The target is a PilZ domain-containing protein from unclassified Candidatus Omnitrophota.

Target sequence: MVWNGMDRRKFPRANYKCFVTIRRKDGIQTFTTQTENIGAGGICVILPERLDIFSNTDLIITLIDGGPPLKSAGSVVWTVKSSDPKKAKVNYYDTGIEFVDLTKQQAELIEKIVKDLIALENGK

Starting nanobody, numbered sequentially along the chain: QVQLQESGGGLVQAGGSLRLSCAASGSTDNIIRMDWDRQAPGKQRELVATISIDDLIKYADSVKGRFTISRDNAKNTVYLQMNSLKPEDTAVYYCNARTAEPGFRFPNYWGQGTQVTVSS

Backbone model:
């Protein structure tokens, strides 16, 4: 069984990265970073620390520069330690967080924005 | 799409051992995590053990030191080795897989379950 569910070649993505703030519900720790990927189901981020699977978070995401933030509860679905040879002295954790309480309207907004960004990047 | 089939359940005396198997078929390369859950009569389904793509493993406190989750990549199978079984381990055991799918969604796929009965 070869698990390639995080193979980036299988999923289209926009080069545009959304700013996201991730706050752990079981503490005061907060991460501010950019998404590696976003869809209506959740986000992928690279973090300097591991957030364990099943961890609960609050997410604040800026989909459009200058627009209102999107807020959702999140739950960590997967985490994978990454060691980039060019960044060999720093460990990174590829982290998938699913949206828990996203409304249908919010999900449709994300889908539209991601679709539009992909189209712009492909020179449409 | 992933299909899961559990096997290896049965009747066992307290202190005994069983090994459960969960055979995965279909789009198994999309799997990011597999879990064993259980549901005793009249109780809510609860997590027993999880194994993720980075071989990150977690156990419920009630089974730590007695149960071991593992996987066999060649057989597309996840196992739950259950040792030192107690009557309170009696339940239907379910295999669950989470996949990564377009739209960055992480749906669940469930097996049919296998009965484990531990007699005193």
């Amino acid at each position: 069984m070869v698990w390639n569910g995080m193979d980036r070649r299988k999923f289209p993505r926009a080069n545009y990265k959304c700013f996201v703030t991730i706050r752990r519900k079981d503490g005061i720790q907060t991460f501010t970073t950019q998404t590696e990927n976003i869809g209506a189901g959740g986000i992928c981020v690279i973090l300097p620390e591991r957030l364990d699977i099943f961890s609960n978070t609050d997410l604040i995401i800026t989909l459009i520069d200058g627009g209102p933030p999107l807020k959702s509860a999140g739950s960590v679905v997967w985490t994978v330690k990454s060691s980039d040879p060019k960044k060999a002295k720093v460990n990174y954790y590829d982290t998938g967080i699913e949206f828990v309480d996203l409304t249908k309207q919010q999900a449709e907004l994300i889908e539209k924005i991601v679709k539009d960004l992909i189209a712009l990047e492909n020179g449409k | 799409q992933v299909q899961l089939q559990e096997s290896g359940g049965g009747l066992v005396q307290a202190g005994g051992s069983l090994r459960l198997s969960c055979a995965a078929s279909g789009s198994t390369d999309n799997i990011i995590r597999m879990d064993w859950d259980r549901q005793a009569p009249g109780k809510q389904r609860e997590l027993v053990a999880t194994i993720s793509i980075d071989d990150l493993i977690k156990y419920a406190d009630s089974v730590k030191g007695r149960f071991t989750i593992s996987r066999d990549n060649a057989k597309n199978t996840v196992y739950l080795q259950m040792n030192s079984l107690k009557p309170e381990d009696t339940a239907v055991y379910y295999c669950n897989a989470r996949t990564a799918e377009p739209g960055f969604r992480f749906p669940n796929y469930w097996g049919q379950g296998t009965q484990v009965t531990v007699s005193s």

All structures and binding outcomes described here come from computation, not measurement.

## Round 1: position 52

With aspartate in place of the nanobody's Ser52, computed binding goes down sharply. This CDR2 serine only grazes target Trp3, and the variant cannot be placed reliably on the target. The added charge may be hard to accommodate in this setting, but the contacts do not establish a cause.

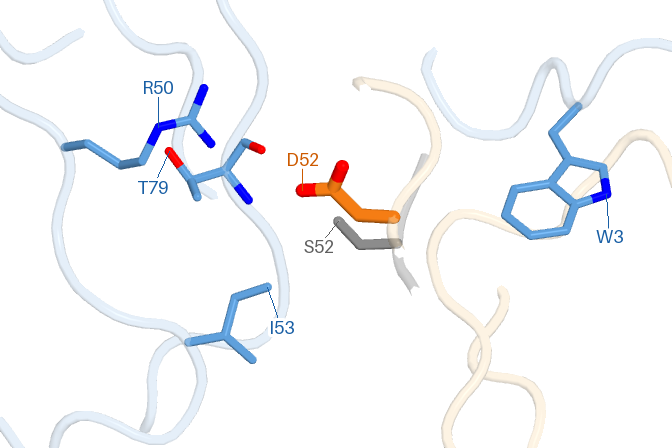
Aspartate (orange) in place of Ser52 (gray), with target Trp3, Arg50, Ile53 and Thr79 (blue). Only one of the repeated predictions is pictured each time, with dashes for its possible hydrogen bonds; the description keeps to bonds found in a majority of the models.

## Round 2: position 56

Glutamine in place of Leu56 in CDR2 is predicted to be harmful. Leucine rests against target Ile53, while glutamine also reaches target Arg50 and Asp52 and hydrogen-bonds to Thr79 and the backbone of Leu51 and Ile53. However, binder Lys58 and Gly103 lose their hydrogen bonds to the target backbone, which may outweigh the local gain.

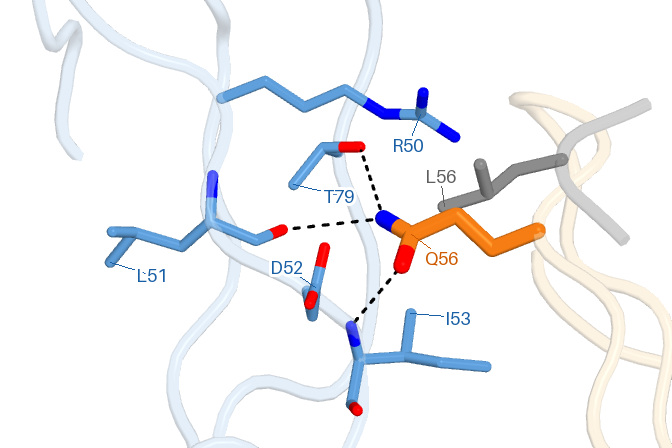
Glutamine in place of Leu56, with target Arg50, Leu51, Asp52, Ile53 and Thr79.

## Round 3: position 33

Serine in place of Arg33 in CDR1 is predicted to be severely damaging. The arginine lies against target Ile53 and Phe54 and hydrogen-bonds to the backbone of Val77. Serine is probably too short to do either job, and no dependable complex emerges.

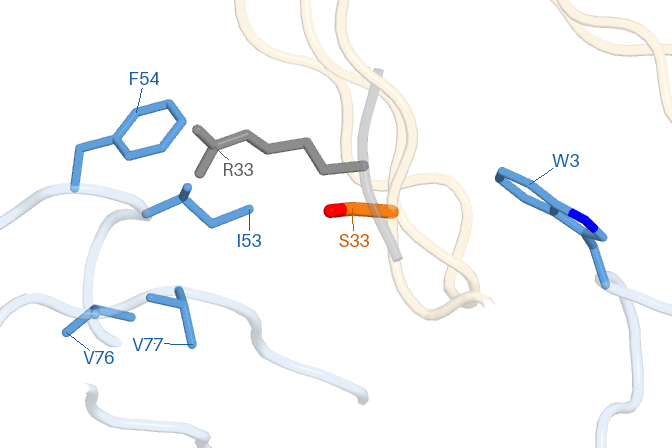
Serine in place of Arg33, with target Ile53, Phe54 and Val77.

## Round 4: positions 52, 56 and 106

With aspartate in place of Ser52, glutamine in place of Leu56 and tyrosine in place of Phe106, computed binding goes down. The aspartate only brushes the target, and the glutamine hydrogen-bonds to target Thr79. In CDR3, tyrosine keeps phenylalanine's contacts with target Val77, Trp78 and Glu98 and adds a hydrogen bond to Trp78. Framework Asn73 loses a backbone hydrogen bond with target Met1, but the contacts do not clearly explain the decline.

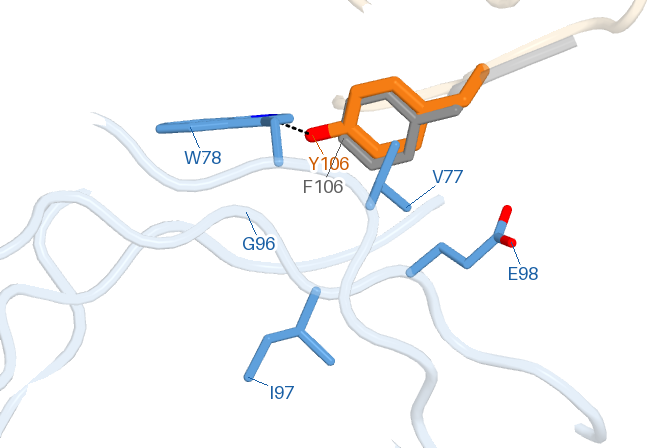
Tyrosine in place of Phe106, with target Val77, Trp78 and Glu98.

## Round 5: position 106

Isoleucine in place of Phe106 is predicted to be tolerated, with no real gain, so the parent stays. It still covers target Val77 and Trp78 but no longer reaches Glu98, and binder Gly103 and Phe104 lose their backbone bonds to target Ala40, Gly41 and Gly42. Hydrophobic contact may matter more here than an aromatic ring.

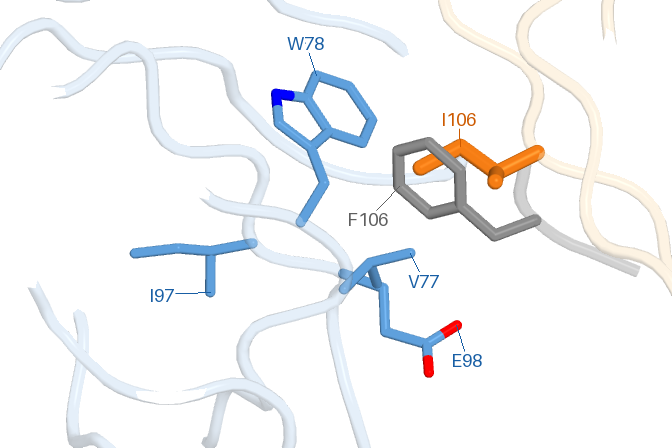
Isoleucine in place of Phe106, with target Val77, Trp78, Ile97 and Glu98.

## Round 6: positions 52, 102 and 106

Asparagine in place of Ser52, histidine in place of Pro102 and tyrosine in place of Phe106 are together predicted to be harmful. In the parent, the serine skims target Trp3, the CDR3 proline skims Phe11, and only the phenylalanine is closely packed. The variant's placement is too uncertain to blame any one mutation.

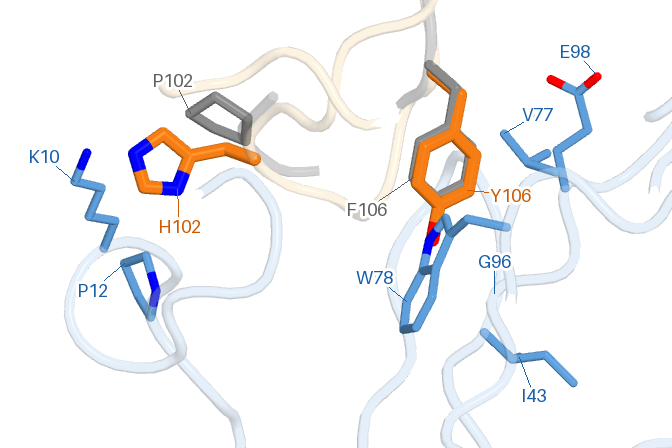
Tyrosine in place of Phe106 and histidine in place of Pro102, with target Lys10, Pro12, Val77, Trp78 and Glu98.

## Round 7: position 29

Tryptophan in place of Asp29 in CDR1 makes computed binding go down. The backbone hydrogen bonds with target Asn4 and Gly5 survive, and the ring leans on Asn4, but the salt bridge to target Lys10 disappears. The new packing apparently does not repay the lost charge pair.

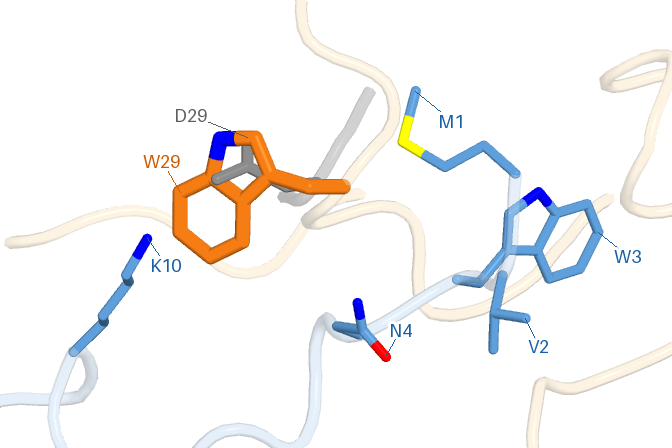
Tryptophan in place of Asp29, with target Trp3, Asn4 and Lys10.

## Round 8: position 53

Phenylalanine in place of the binder's Ile53 is predicted to be harmless but no improvement, and the starting design remains the parent. This CDR2 side chain keeps target Met6 and exchanges Trp3 and Val80 for Asp7. CDR3 packing shifts, and binder Asp29 loses its salt bridge. Gains and losses seem to cancel.

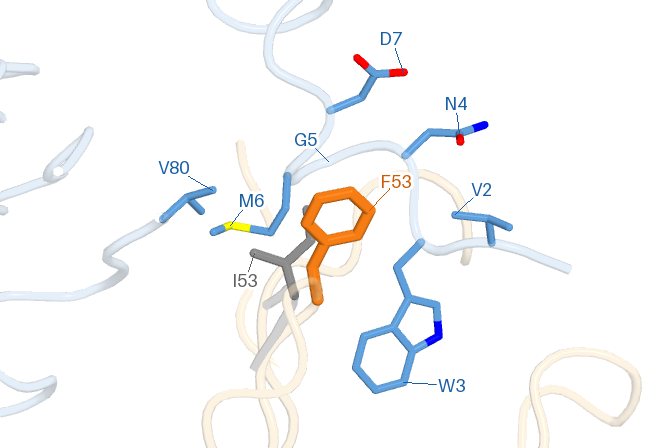
Phenylalanine in place of binder Ile53, with target Trp3, Met6, Asp7 and Val80.

## Round 9: positions 32, 54, 56 and 106

This round combines valine in place of Ile32, glycine in place of Asp54, glutamine in place of Leu56 and tyrosine in place of Phe106. Computed binding goes up, and the variant becomes the parent.

In CDR1, valine keeps target Trp78 but lets go of Gly5 and Met6. In CDR2, glycine gives up the aspartate's contact with target Val80 and its bond to the Lys81 backbone. Binder Asp29 also loses its bonds to target Asn4, Gly5 and Lys10. In return, glutamine hydrogen-bonds to target Asp52 and the Ile53 backbone, and tyrosine to Trp78. Both were present in round 4, so their value may depend on their neighbours, perhaps on a more flexible CDR2. No single mutation can be credited.

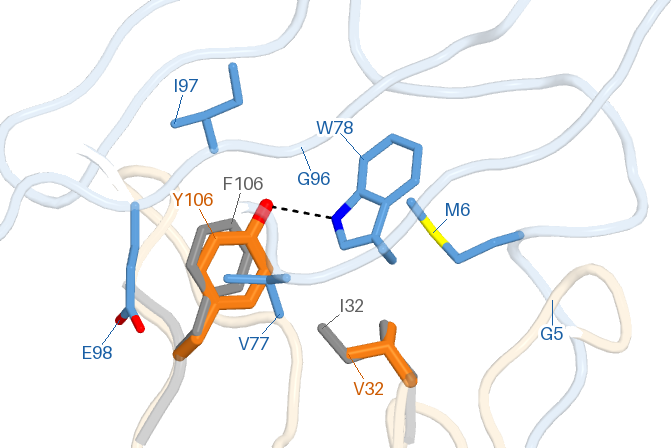
Tyrosine in place of Phe106 and valine in place of Ile32, with target Gly5, Met6, Val77, Trp78 and Glu98.

## Round 10: positions 29, 33 and 105

With asparagine in place of Asp29, tyrosine in place of Arg33 and methionine in place of Arg105, computed binding goes down steeply. In the parent, Asp29 contacts target Trp3, Arg33 bonds to the target's Val77 backbone, and Arg105 in CDR3 pairs with target Glu111. The variant has no trustworthy binding mode. Losing Arg33 is a plausible cause, given round 3, though the missing salt bridge may contribute.

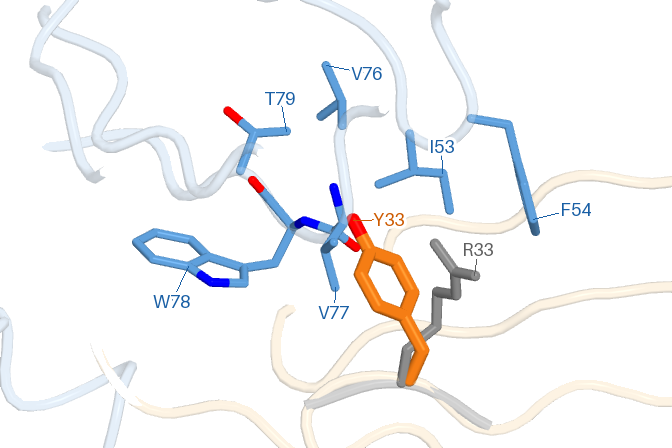
Tyrosine in place of Arg33, overlaid on the parent's pose, with target Ile53, Phe54 and Val77.

## Round 11: positions 35, 53 and 98

Serine in place of Asp35, tyrosine in place of Ile53 and serine in place of Arg98 are predicted to be very damaging as a set. The parent's Asp35 hardly meets the target, but its Ile53 nestles against target Met6, Trp78 and Val80, and its Arg98 in CDR3 forms a salt bridge with target Glu98. Serine cannot replace that charge, which may matter, but without a reliable model the cause stays open.

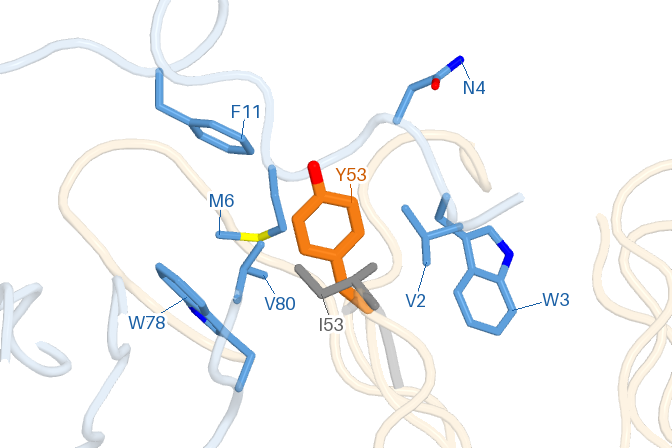
Tyrosine in place of binder Ile53, with target Met6, Phe11, Trp78 and Val80.

## Round 12: position 28

Valine in place of Thr28 in CDR1 is predicted to be helpful, and it is carried forward. Threonine lightly touches target Met1, Val2 and Trp3, whereas valine grazes only Met1, and binder Val32 gains contact with target Phe11. Exchanging a hydroxyl for a methyl may reseat the loop, though such faint contacts explain little.

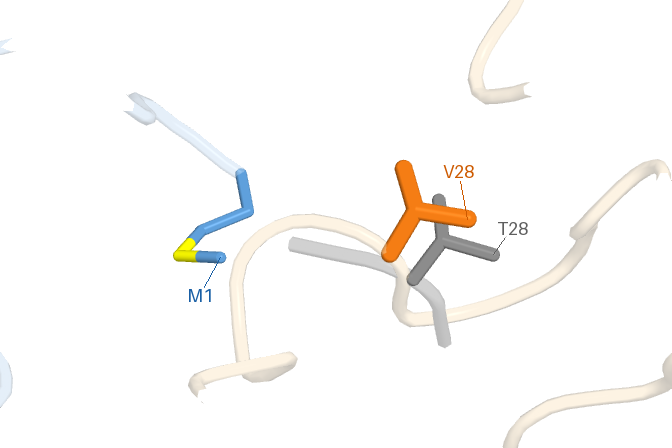
Valine in place of Thr28, with target Met1.

## Round 13: positions 34, 52 and 100

Valine in place of Met34, aspartate in place of Ser52 and leucine in place of Ala100 are together predicted to be advantageous, giving a new parent. Valine in CDR1 retains the contact with target Trp3, and leucine in CDR3 the one with Phe11, which binder Val32 now leaves.

Where serine made only glancing contact, aspartate fits against target Ile53 and Trp78 and hydrogen-bonds to both the backbone and side chain of Thr79. Binder Gly54 gains backbone bonds to target Arg50 and Thr79, and binder Gln56 bonds to the backbone of target Leu51. The contrast with rounds 1 and 4 suggests that aspartate needs suitable surroundings, possibly Gly54 letting CDR2 approach the target strand. Its share of the gain is not isolated.

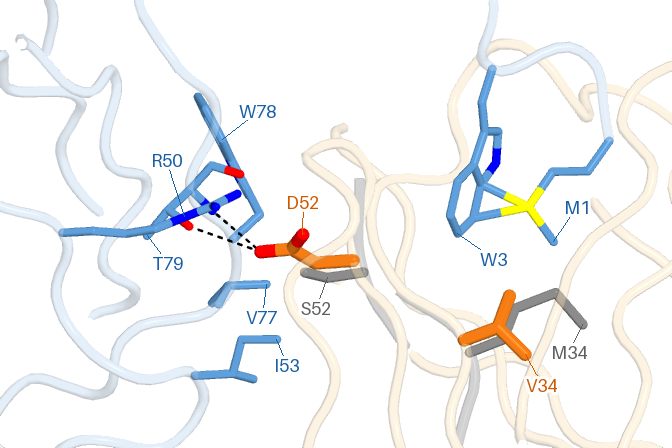
Aspartate in place of Ser52 and valine in place of Met34, with target Trp3, Ile53, Trp78 and Thr79.

## Round 14: positions 30, 53, 54 and 106

The binder receives aspartate in place of Asn30, valine in place of Ile53, threonine in place of Gly54 and glutamate in place of Tyr106. Computed binding goes down heavily, and no convincing complex is found. Asn30 has no lasting contact in the parent, but the other three all engage the target strand from Val77 to Thr79. Valine may loosen the packing, threonine may crowd the backbone, and glutamate would bring a like charge near target Glu98. These effects cannot be separated.

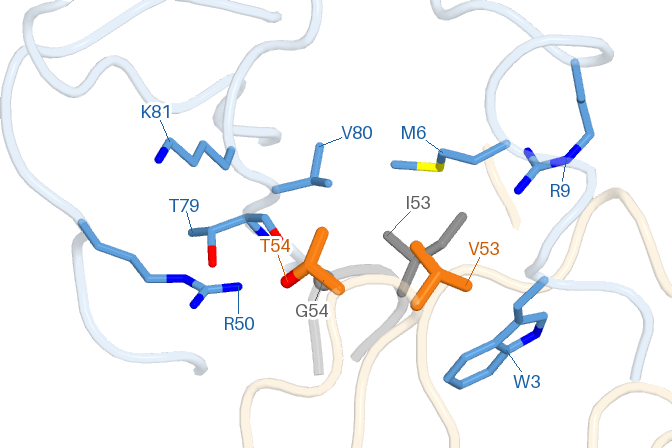
Valine in place of binder Ile53 and threonine in place of Gly54, overlaid on the parent's pose, with target Met6, Arg50, Thr79 and Val80.

## Round 15: positions 29, 31, 33 and 52

Tyrosine in place of Asp29, leucine in place of Ile31, tryptophan in place of Arg33 and phenylalanine in place of Asp52 are predicted to be highly harmful. The modelled nanobody sits differently. Leucine loses isoleucine's hold on target Trp3, tyrosine meets target Gly67 and Pro68, and the other two rings lie against target Asp116, Leu117, Leu120 and Lys124. These bulky rings probably cannot reproduce the hydrogen bonds of binder Arg33 and Asp52 to target Val77 and Thr79.

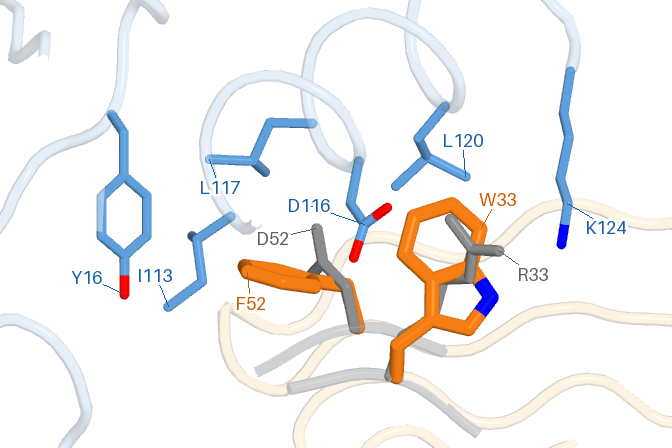
Phenylalanine in place of binder Asp52 and tryptophan in place of Arg33, with the parent overlaid on the variant's pose beside target Asp116, Leu117, Leu120 and Lys124.

## What the target favors

The best design is the parent from round 13, which unites the mutations of rounds 9, 12 and 13. Its computed binding is far above that of the starting nanobody, and its interface is modelled with confidence.

Final sequence: QVQLQESGGGLVQAGGSLRLSCAASGSVDNIVRVDWDRQAPGKQRELVATIDIGDQIKYADSVKGRFTISRDNAKNTVYLQMNSLKPEDTAVYYCNARTLEPGFRYPNYWGQGTQVTVSS

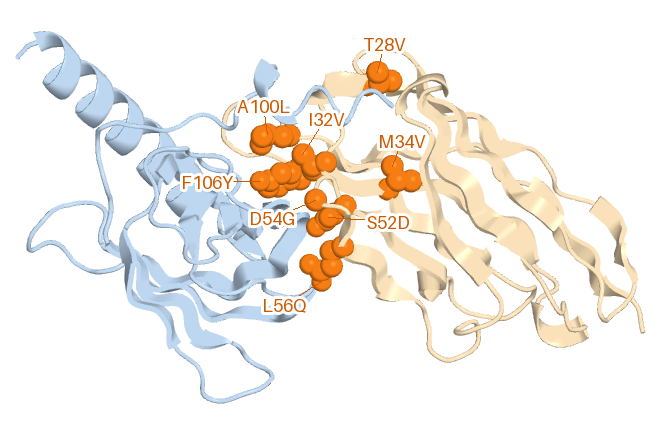
The whole final complex, with the target pale blue, the binder pale orange and side chains that differ from the start as orange spheres.

The predictions favor a binder that meets the target strand from Val77 to Thr79 with both packing and hydrogen bonds. That means a long arginine at binder position 33, aliphatic side chains at 32 and 53, and a large, mostly hydrophobic one at 106, where tyrosine also bonds to target Trp78. Binder Asp52, Gly54 and Gln56 are favored in combination, although the aspartate and glutamine are each predicted to be harmful alone in the starting design.

Around this core, binder Ile31 and Val34 cover target Trp3, Leu100 covers target Phe11, and Phe104 lies on target Asn37, Gly42 and Cys44. Binder Arg98 and Arg105 complement target Glu98 and Glu111, and valine is preferred to threonine at binder position 28.

The predictions argue most clearly against replacing Arg33. They also disfavor combinations that remove the CDR3 arginines, put an acid at 106, or add bulk at 52 and 54. New local contacts are not enough in these models when established hydrogen bonds or salt bridges may be lost in exchange.